# Tuning a minibinder against thioredoxin, swap by swap

The target is a thioredoxin from Muribaculaceae, a member of a family of small proteins known for thiol–disulfide exchange. The binding site covers its Trp-Cys-Pro-His-Cys motif and the neighbouring loops and helices.

Target sequence: MTYDQEIRSSKVVLMEFYASWCPHCQRMMPVVAQVKELLDGRANVCQLDIDNNKEAADAADVRSIPSFLIYVDGEEAWRHTGEIDGEVLLSKIESFL

Starting minibinder, 88 residues: GESSTQAWERDQARFREIARRIAEKAEGRGVPELEELVFNPNVNKGEKYKALMKVASPDDKEELRAVWRAMAAHYDVDYDELEAEINQ

This is the structural model for those sequences.
């Protein structure tokens, strides 16, 4: 599935840009997994490894990792750079549902 | 000047060049899994870096650290924290 298809894969999409070798990203992995579980399919969660998705990272103007973007109907509605509290992230996603 | 995409591609190419050199030097030393790991596109770069650092000469380690620092800086990753985790 392409980047353009992913951001339109549901009404609300959470997209994370990360790298597996990045310590901050590693700390966010269990947090994002829990957020995805709590969302229970109400929004798609897409995690893009910047080592394999440089074009997508450039298209989204990602300059640091981890970065979290929320798309609504295929358009970016919100972003956060760096680590984020799982409760804050979940609340933000739910505000767009 | 150089675009962020060009800088990233240059650093990725440099990483592959250094990795190939380290793998070639290690070929005769009985590190059979190194080539499979280093040149496997499905293995993440952090795992490749760790494996390369285990076998690299001191000079090759310095070159690998230099390019790794450049790649980390591209996405504002704290290099010192990254190195501490990898070398633990």
């Amino acid at each position: 599935m392409t980047y353009d298809q992913e951001i339109r894969s549901s009404k609300v999409v959470l997209m994370e840009f990360y790298a597996s070798w990045c310590p901050h990203c590693q700390r966010m992995m269990p947090v994002v997994a829990q957020v995805k579980e709590l969302l229970d399919g109400r929004a798609n969660v897409c995690q893009l490894d910047i080592d394999n998705n440089k074009e997508a990272a450039d298209a989204a103007d990602v300059r640091s990792i981890p970065s979290f973007l929320i798309y609504v109907d295929g358009e970016e509605a919100w972003r956060h750079t760096g680590e984020i509290d799982g409760e804050v992230l979940l609340s933000k996603i739910e505000s767009f549902l | 000047g150089e675009s962020s995409t060009q800088a990233w591609e240059r650093d990725q190419a440099r990483f592959r060049e250094i990795a190939r050199r380290i793998a070639e030097k290690a070929e005769g030393r009985g590190v059979p899994e190194l080539e499979e790991l280093v040149f496997n596109p499905n293995v993440n770069k952090g795992e490749k870096y760790k494996a390369l650092m285990k076998v690299a000469s001191p000079d090759d380690k310095e070159e690998l650290r230099a390019v790794w620092r450049a790649m980390a800086a591209h996405y504002d990753v704290d290099y010192d924290e990254l190195e501490a985790e990898i070398n633990q």

On the target, Trp21, Pro23, Ile50 and Ile65 offer nonpolar surface, while Ser20, Arg27, Asp51, Lys54 and Asp58 supply polar and charged groups. All structures and effects described here are model predictions, untested in the laboratory. Each step is compared with the best design so far.

## Step 1: p.Trp68Lys

Computed binding holds steady when lysine replaces Trp68 in the binder's fourth helix. Both side chains rest against target Trp21. Hydrogen bonds to target Ser20 and Asp51 appear elsewhere, but binder Lys45 loses its salt bridge to Asp51, so gains and losses may cancel. Trp68 stays.

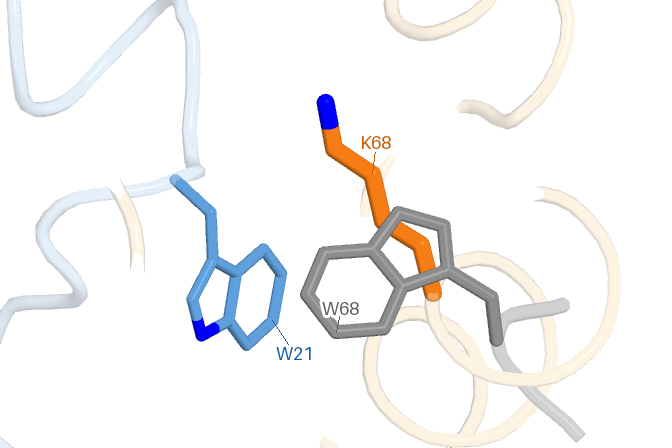
The p.Trp68Lys swap beside target Trp21, with the old side chain in gray, the new one in orange and the target residue in blue. In every panel, a dashed line is a polar contact in that particular model; only those that persist from model to model count as bonds in the text.

## Step 2: p.Tyr75Arg

This swap in helix 4 is predicted to diminish binding sharply and is dropped. Tyr75 lies against target Ile50, Val62, Ser64 and Ile65, and hydrogen-bonds to Lys54 and, backbone to backbone, to Ile65. The arginine variant cannot be placed reliably; a charge probably suits this largely nonpolar patch poorly.

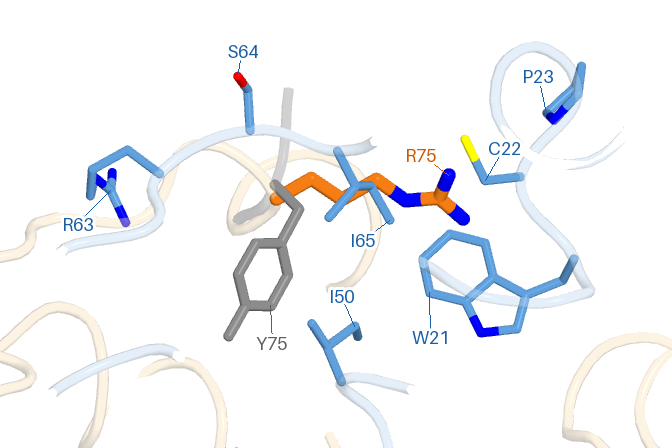
The p.Tyr75Arg variant laid onto the earlier design's pose, near target Ile50, Ser64 and Ile65.

## Step 3: p.Val77Lys

With lysine in the loop after helix 4, computed binding goes down steeply. Val77 nestles against target Trp21, Cys22 and Ile65. The variant yields no trustworthy arrangement, perhaps because a long, charged side chain cannot fit where compact valine does. Valine is retained.

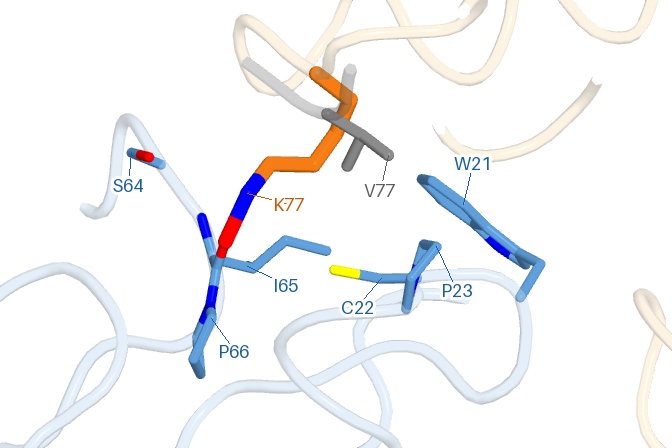
The p.Val77Lys swap among target Trp21, Cys22 and Ile65.

## Step 4: p.Asn44His

Histidine at this binder loop position leaves predicted binding about the same. It touches target Ser20, as asparagine does, and adds a hydrogen bond to Asp49. Such a bond may bring little when it merely replaces one with water. The swap is not kept.

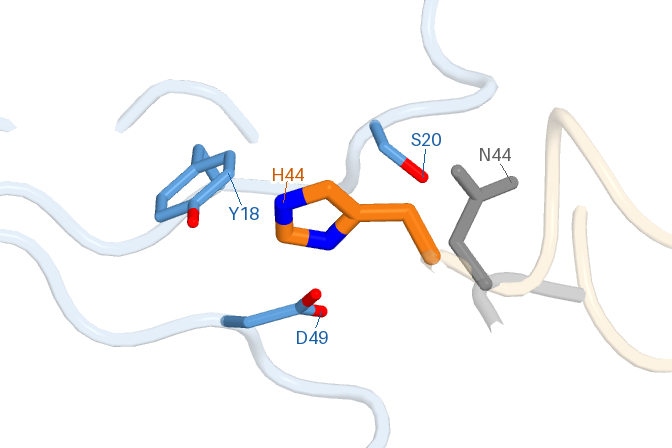
The p.Asn44His swap near target Tyr18, Ser20 and Asp49.

## Step 5: p.Leu82Phe

Placing phenylalanine in helix 5 is predicted to boost binding. Old and new side chains both meet target Trp21 and Pro23, but a broad aromatic face plausibly covers those two rings better. This variant becomes the best design so far.

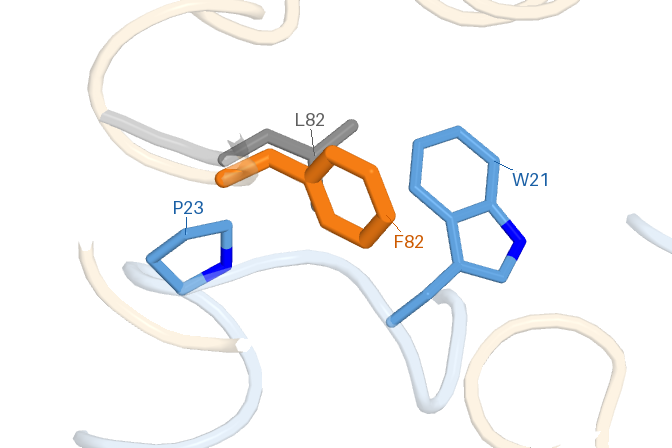
The p.Leu82Phe swap against target Trp21 and Pro23.

## Step 6: p.Ala72Ile

Computed binding goes far down with this swap in helix 4. Isoleucine touches target Trp21 just as alanine does, while binder Glu81 loses contact with target Pro23. The extra branched bulk may push the surfaces out of alignment, and alanine stays.

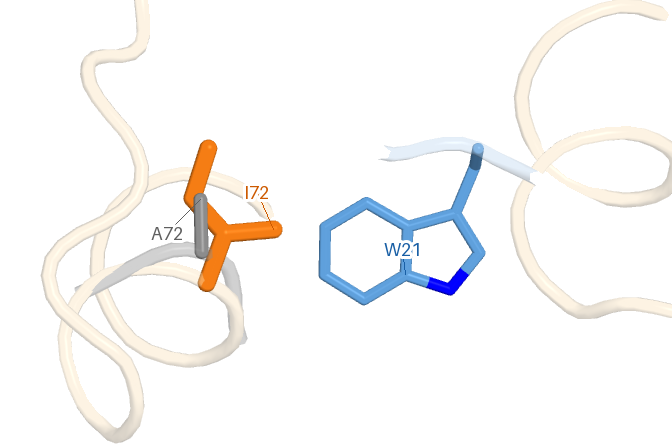
The p.Ala72Ile swap next to target Trp21.

## Step 7: p.Lys45Asp

Reversing this charge in helix 3 is predicted to diminish binding greatly. Lys45 lies along target Trp21 and forms a salt bridge with Asp51, whereas aspartate sets one negative charge beside another. Repulsion is the likely cause, and a new salt bridge from binder Glu9 to target Lys54 does not compensate. Lysine remains.

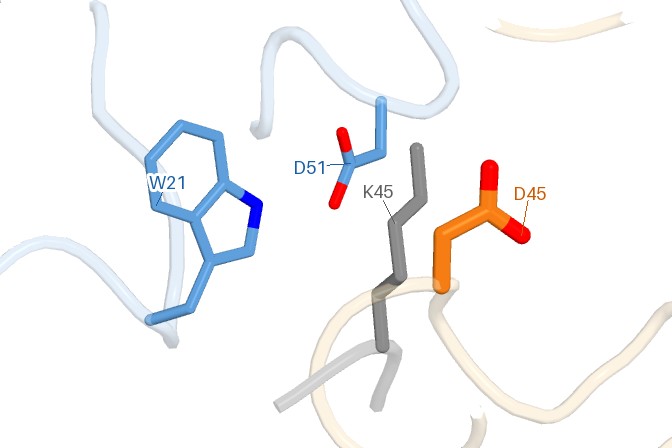
The p.Lys45Asp swap with target Trp21 and Asp51.

## Step 8: p.Gly1Leu and p.Glu85Asp

Together, these swaps leave computed binding essentially unchanged. The binder's first residue has no lasting contact with the target in either form. In helix 5, Glu85 rests on target Pro23, while the shorter aspartate only grazes Pro23 and Gln26. Neither swap is carried forward.

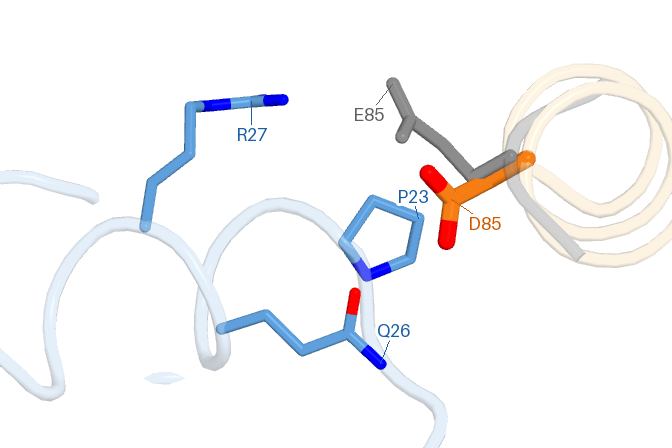
The p.Glu85Asp swap near target Pro23, Gln26 and Arg27.

## Step 9: p.Lys45His

Predicted binding goes down sharply with histidine at binder position 45, so the swap is discarded. The modelled complex is too uncertain to show new contacts. Shorter than lysine and mostly neutral, histidine presumably cannot both lie along target Trp21 and pair with Asp51.

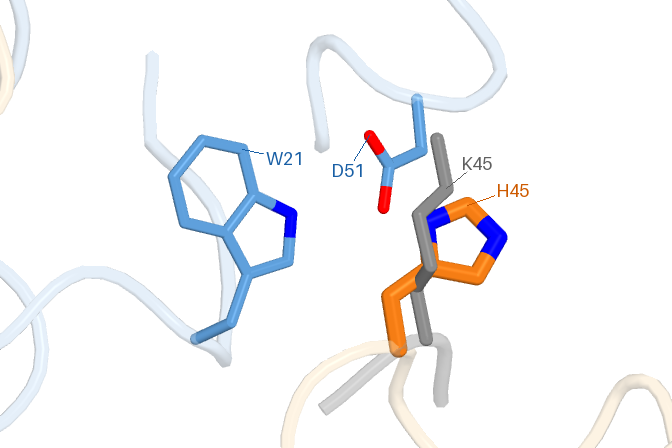
The p.Lys45His swap beside target Trp21 and Asp51.

## Step 10: p.Tyr75Phe and p.Tyr79Phe

Removing these two hydroxyl groups is predicted to boost binding. Phe75 gives up the hydrogen bond to target Lys54 and the contact with Ser64. It now packs against Lys54 and Ala57 as well as Ile50, Val62 and Ile65, and keeps the backbone bond to Ile65.

Binder residue 79, in helix 5, has no persistent target contact before or after. Better nonpolar packing at position 75 is a plausible explanation, but the two effects cannot be separated. Both swaps join Phe82 in the best design so far.

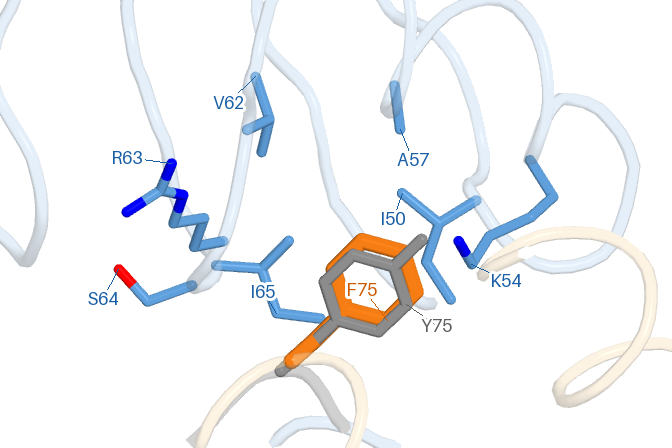
The p.Tyr75Phe swap among target Ile50, Lys54, Ala57, Val62 and Ile65.

## Step 11: p.Phe75Leu

When leucine replaces the ring, computed binding goes down. Leu75 keeps target Ile50 and Ile65, including the backbone bond, and picks up Trp21, but no longer reaches Lys54, Ala57 or Val62. Being nonpolar seems insufficient without the span of a ring, so Phe75 stays.

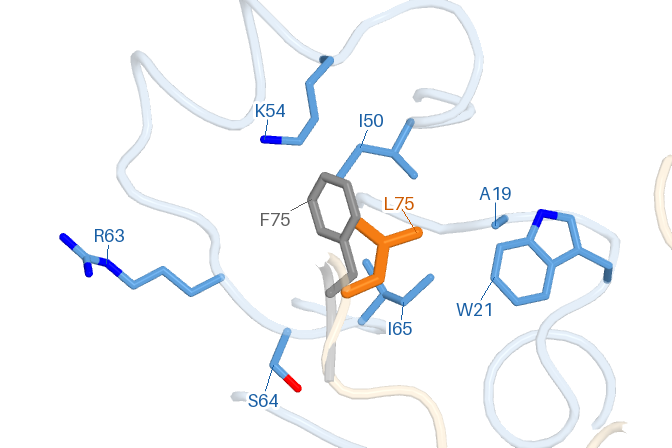
The p.Phe75Leu swap with target Trp21, Ile50, Lys54 and Ile65.

## Step 12: p.Glu85Leu

No appreciable change in binding is predicted for this swap. Leucine sits on target Pro23 as glutamate does, and a distant hydrogen bond from binder Ser4 to target Asp58 disappears. Position 85 appears tolerant of different chemistries, and glutamate is left in place.

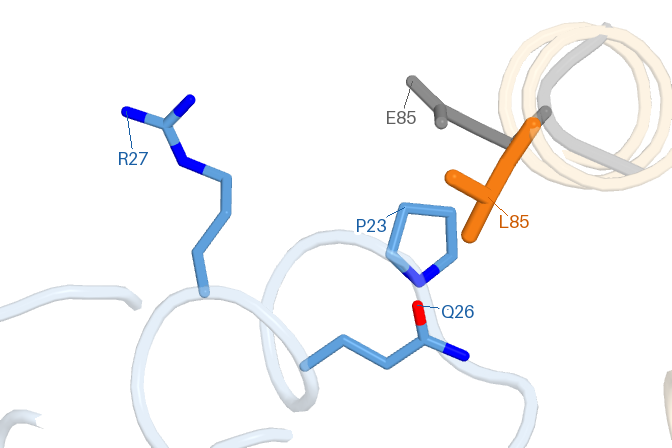
The p.Glu85Leu swap near target Pro23, Gln26 and Arg27.

## Step 13: p.Asp76Glu

Lengthening this acidic loop residue leaves computed binding level. Either side chain touches target Ser64, and the loss of two contacts, binder Ser4 with target Asp58 and binder Phe75 with target Val62, has no evident cost. Asp76 is retained.

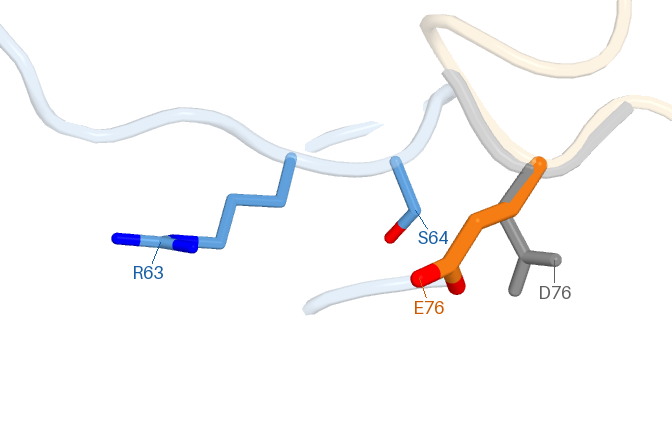
The p.Asp76Glu swap beside target Arg63 and Ser64.

## Step 14: p.Lys45Met

Methionine here is predicted to diminish binding and is not adopted. It still touches target Asp51 but loses the salt bridge and the Trp21 contact. The penalty is milder than with aspartate or histidine, suggesting that a long, flexible chain does part of lysine's job and positive charge adds to it.

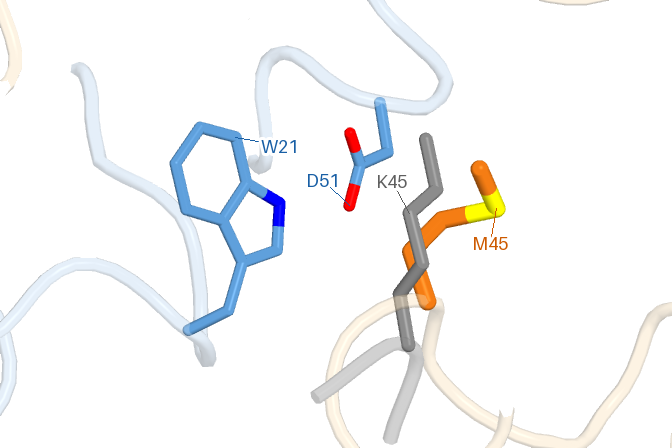
The p.Lys45Met swap with target Trp21 and Asp51.

## Step 15: p.Trp68Met

Computed binding goes up with methionine at binder position 68, and the swap is carried forward. This position still contacts target Trp21. Binder Gln12 gains a hydrogen bond to target Asp51, and binder Asn44 and Gly46 gain bonds to target Ser20, while a few contacts lapse, including binder Ala72 with Trp21.

A slimmer side chain may let the surfaces settle together. Lysine brings similar bonds without a net gain in step 1, so staying nonpolar may matter too, although the surrounding design differs.

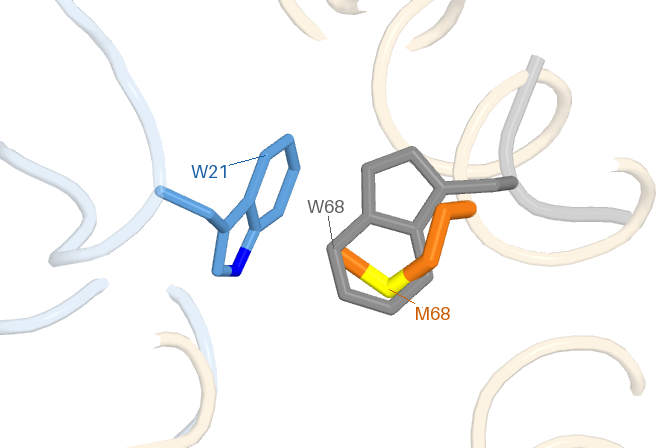
The p.Trp68Met swap against target Trp21.

## Step 16: p.Trp8Gln

This swap in helix 1 is predicted to diminish binding severely. Trp8 covers target Ile50 and Lys54, whereas glutamine merely brushes Lys54. Binder Phe75 also loses target Lys54 and Ala57, hinting that the large indole ring supports neighbouring packing. Tryptophan stays.

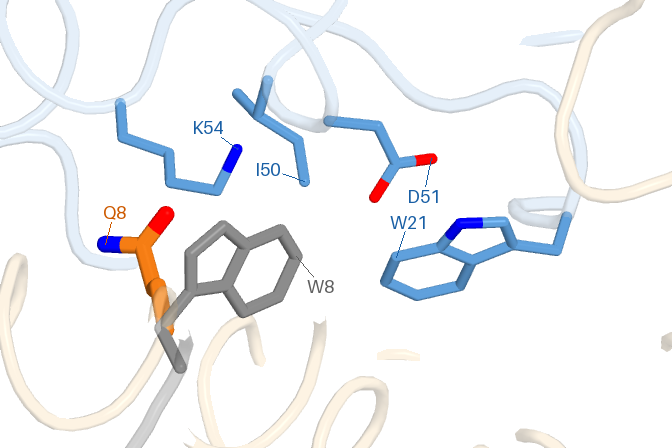
The p.Trp8Gln swap near target Trp21, Ile50, Asp51 and Lys54.

## The resulting design

The best design overall carries p.Trp68Met, p.Tyr75Phe, p.Tyr79Phe and p.Leu82Phe. Its computed binding is far above that of the start, and its interface is modelled with confidence.

Final sequence: GESSTQAWERDQARFREIARRIAEKAEGRGVPELEELVFNPNVNKGEKYKALMKVASPDDKEELRAVMRAMAAHFDVDFDEFEAEINQ

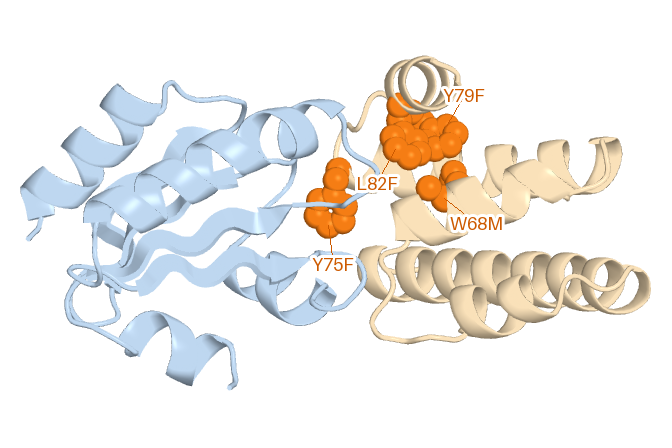
The whole final complex, with the target in pale blue, the binder in pale orange and side chains that differ from the start as orange spheres.

## What this target wants from a binder

The predictions favor aromatic rings at three binder positions: Trp8 over target Ile50 and Lys54, Phe75 across the patch formed by Ile50, Ala57, Val62 and Ile65, and Phe82 on Trp21 and Pro23. Around target Trp21, they favor carefully sized nonpolar binder residues: flexible Met68, small Ala72 and compact Val77.

Binder position 45 does best with lysine beside target Asp51, although the final model shows packing there without the salt bridge. Hydrogen bonds to target Ser20, Asp51, Asp58 and the Ile65 backbone, plus salt bridges to Arg27, complete the interface. Binder positions 44, 76 and 85 tolerate the swaps tried.

The models argue against positive charge at binder positions 75 and 77, branched bulk at 72, replacing Lys45, and giving up the rings at 8 and 75.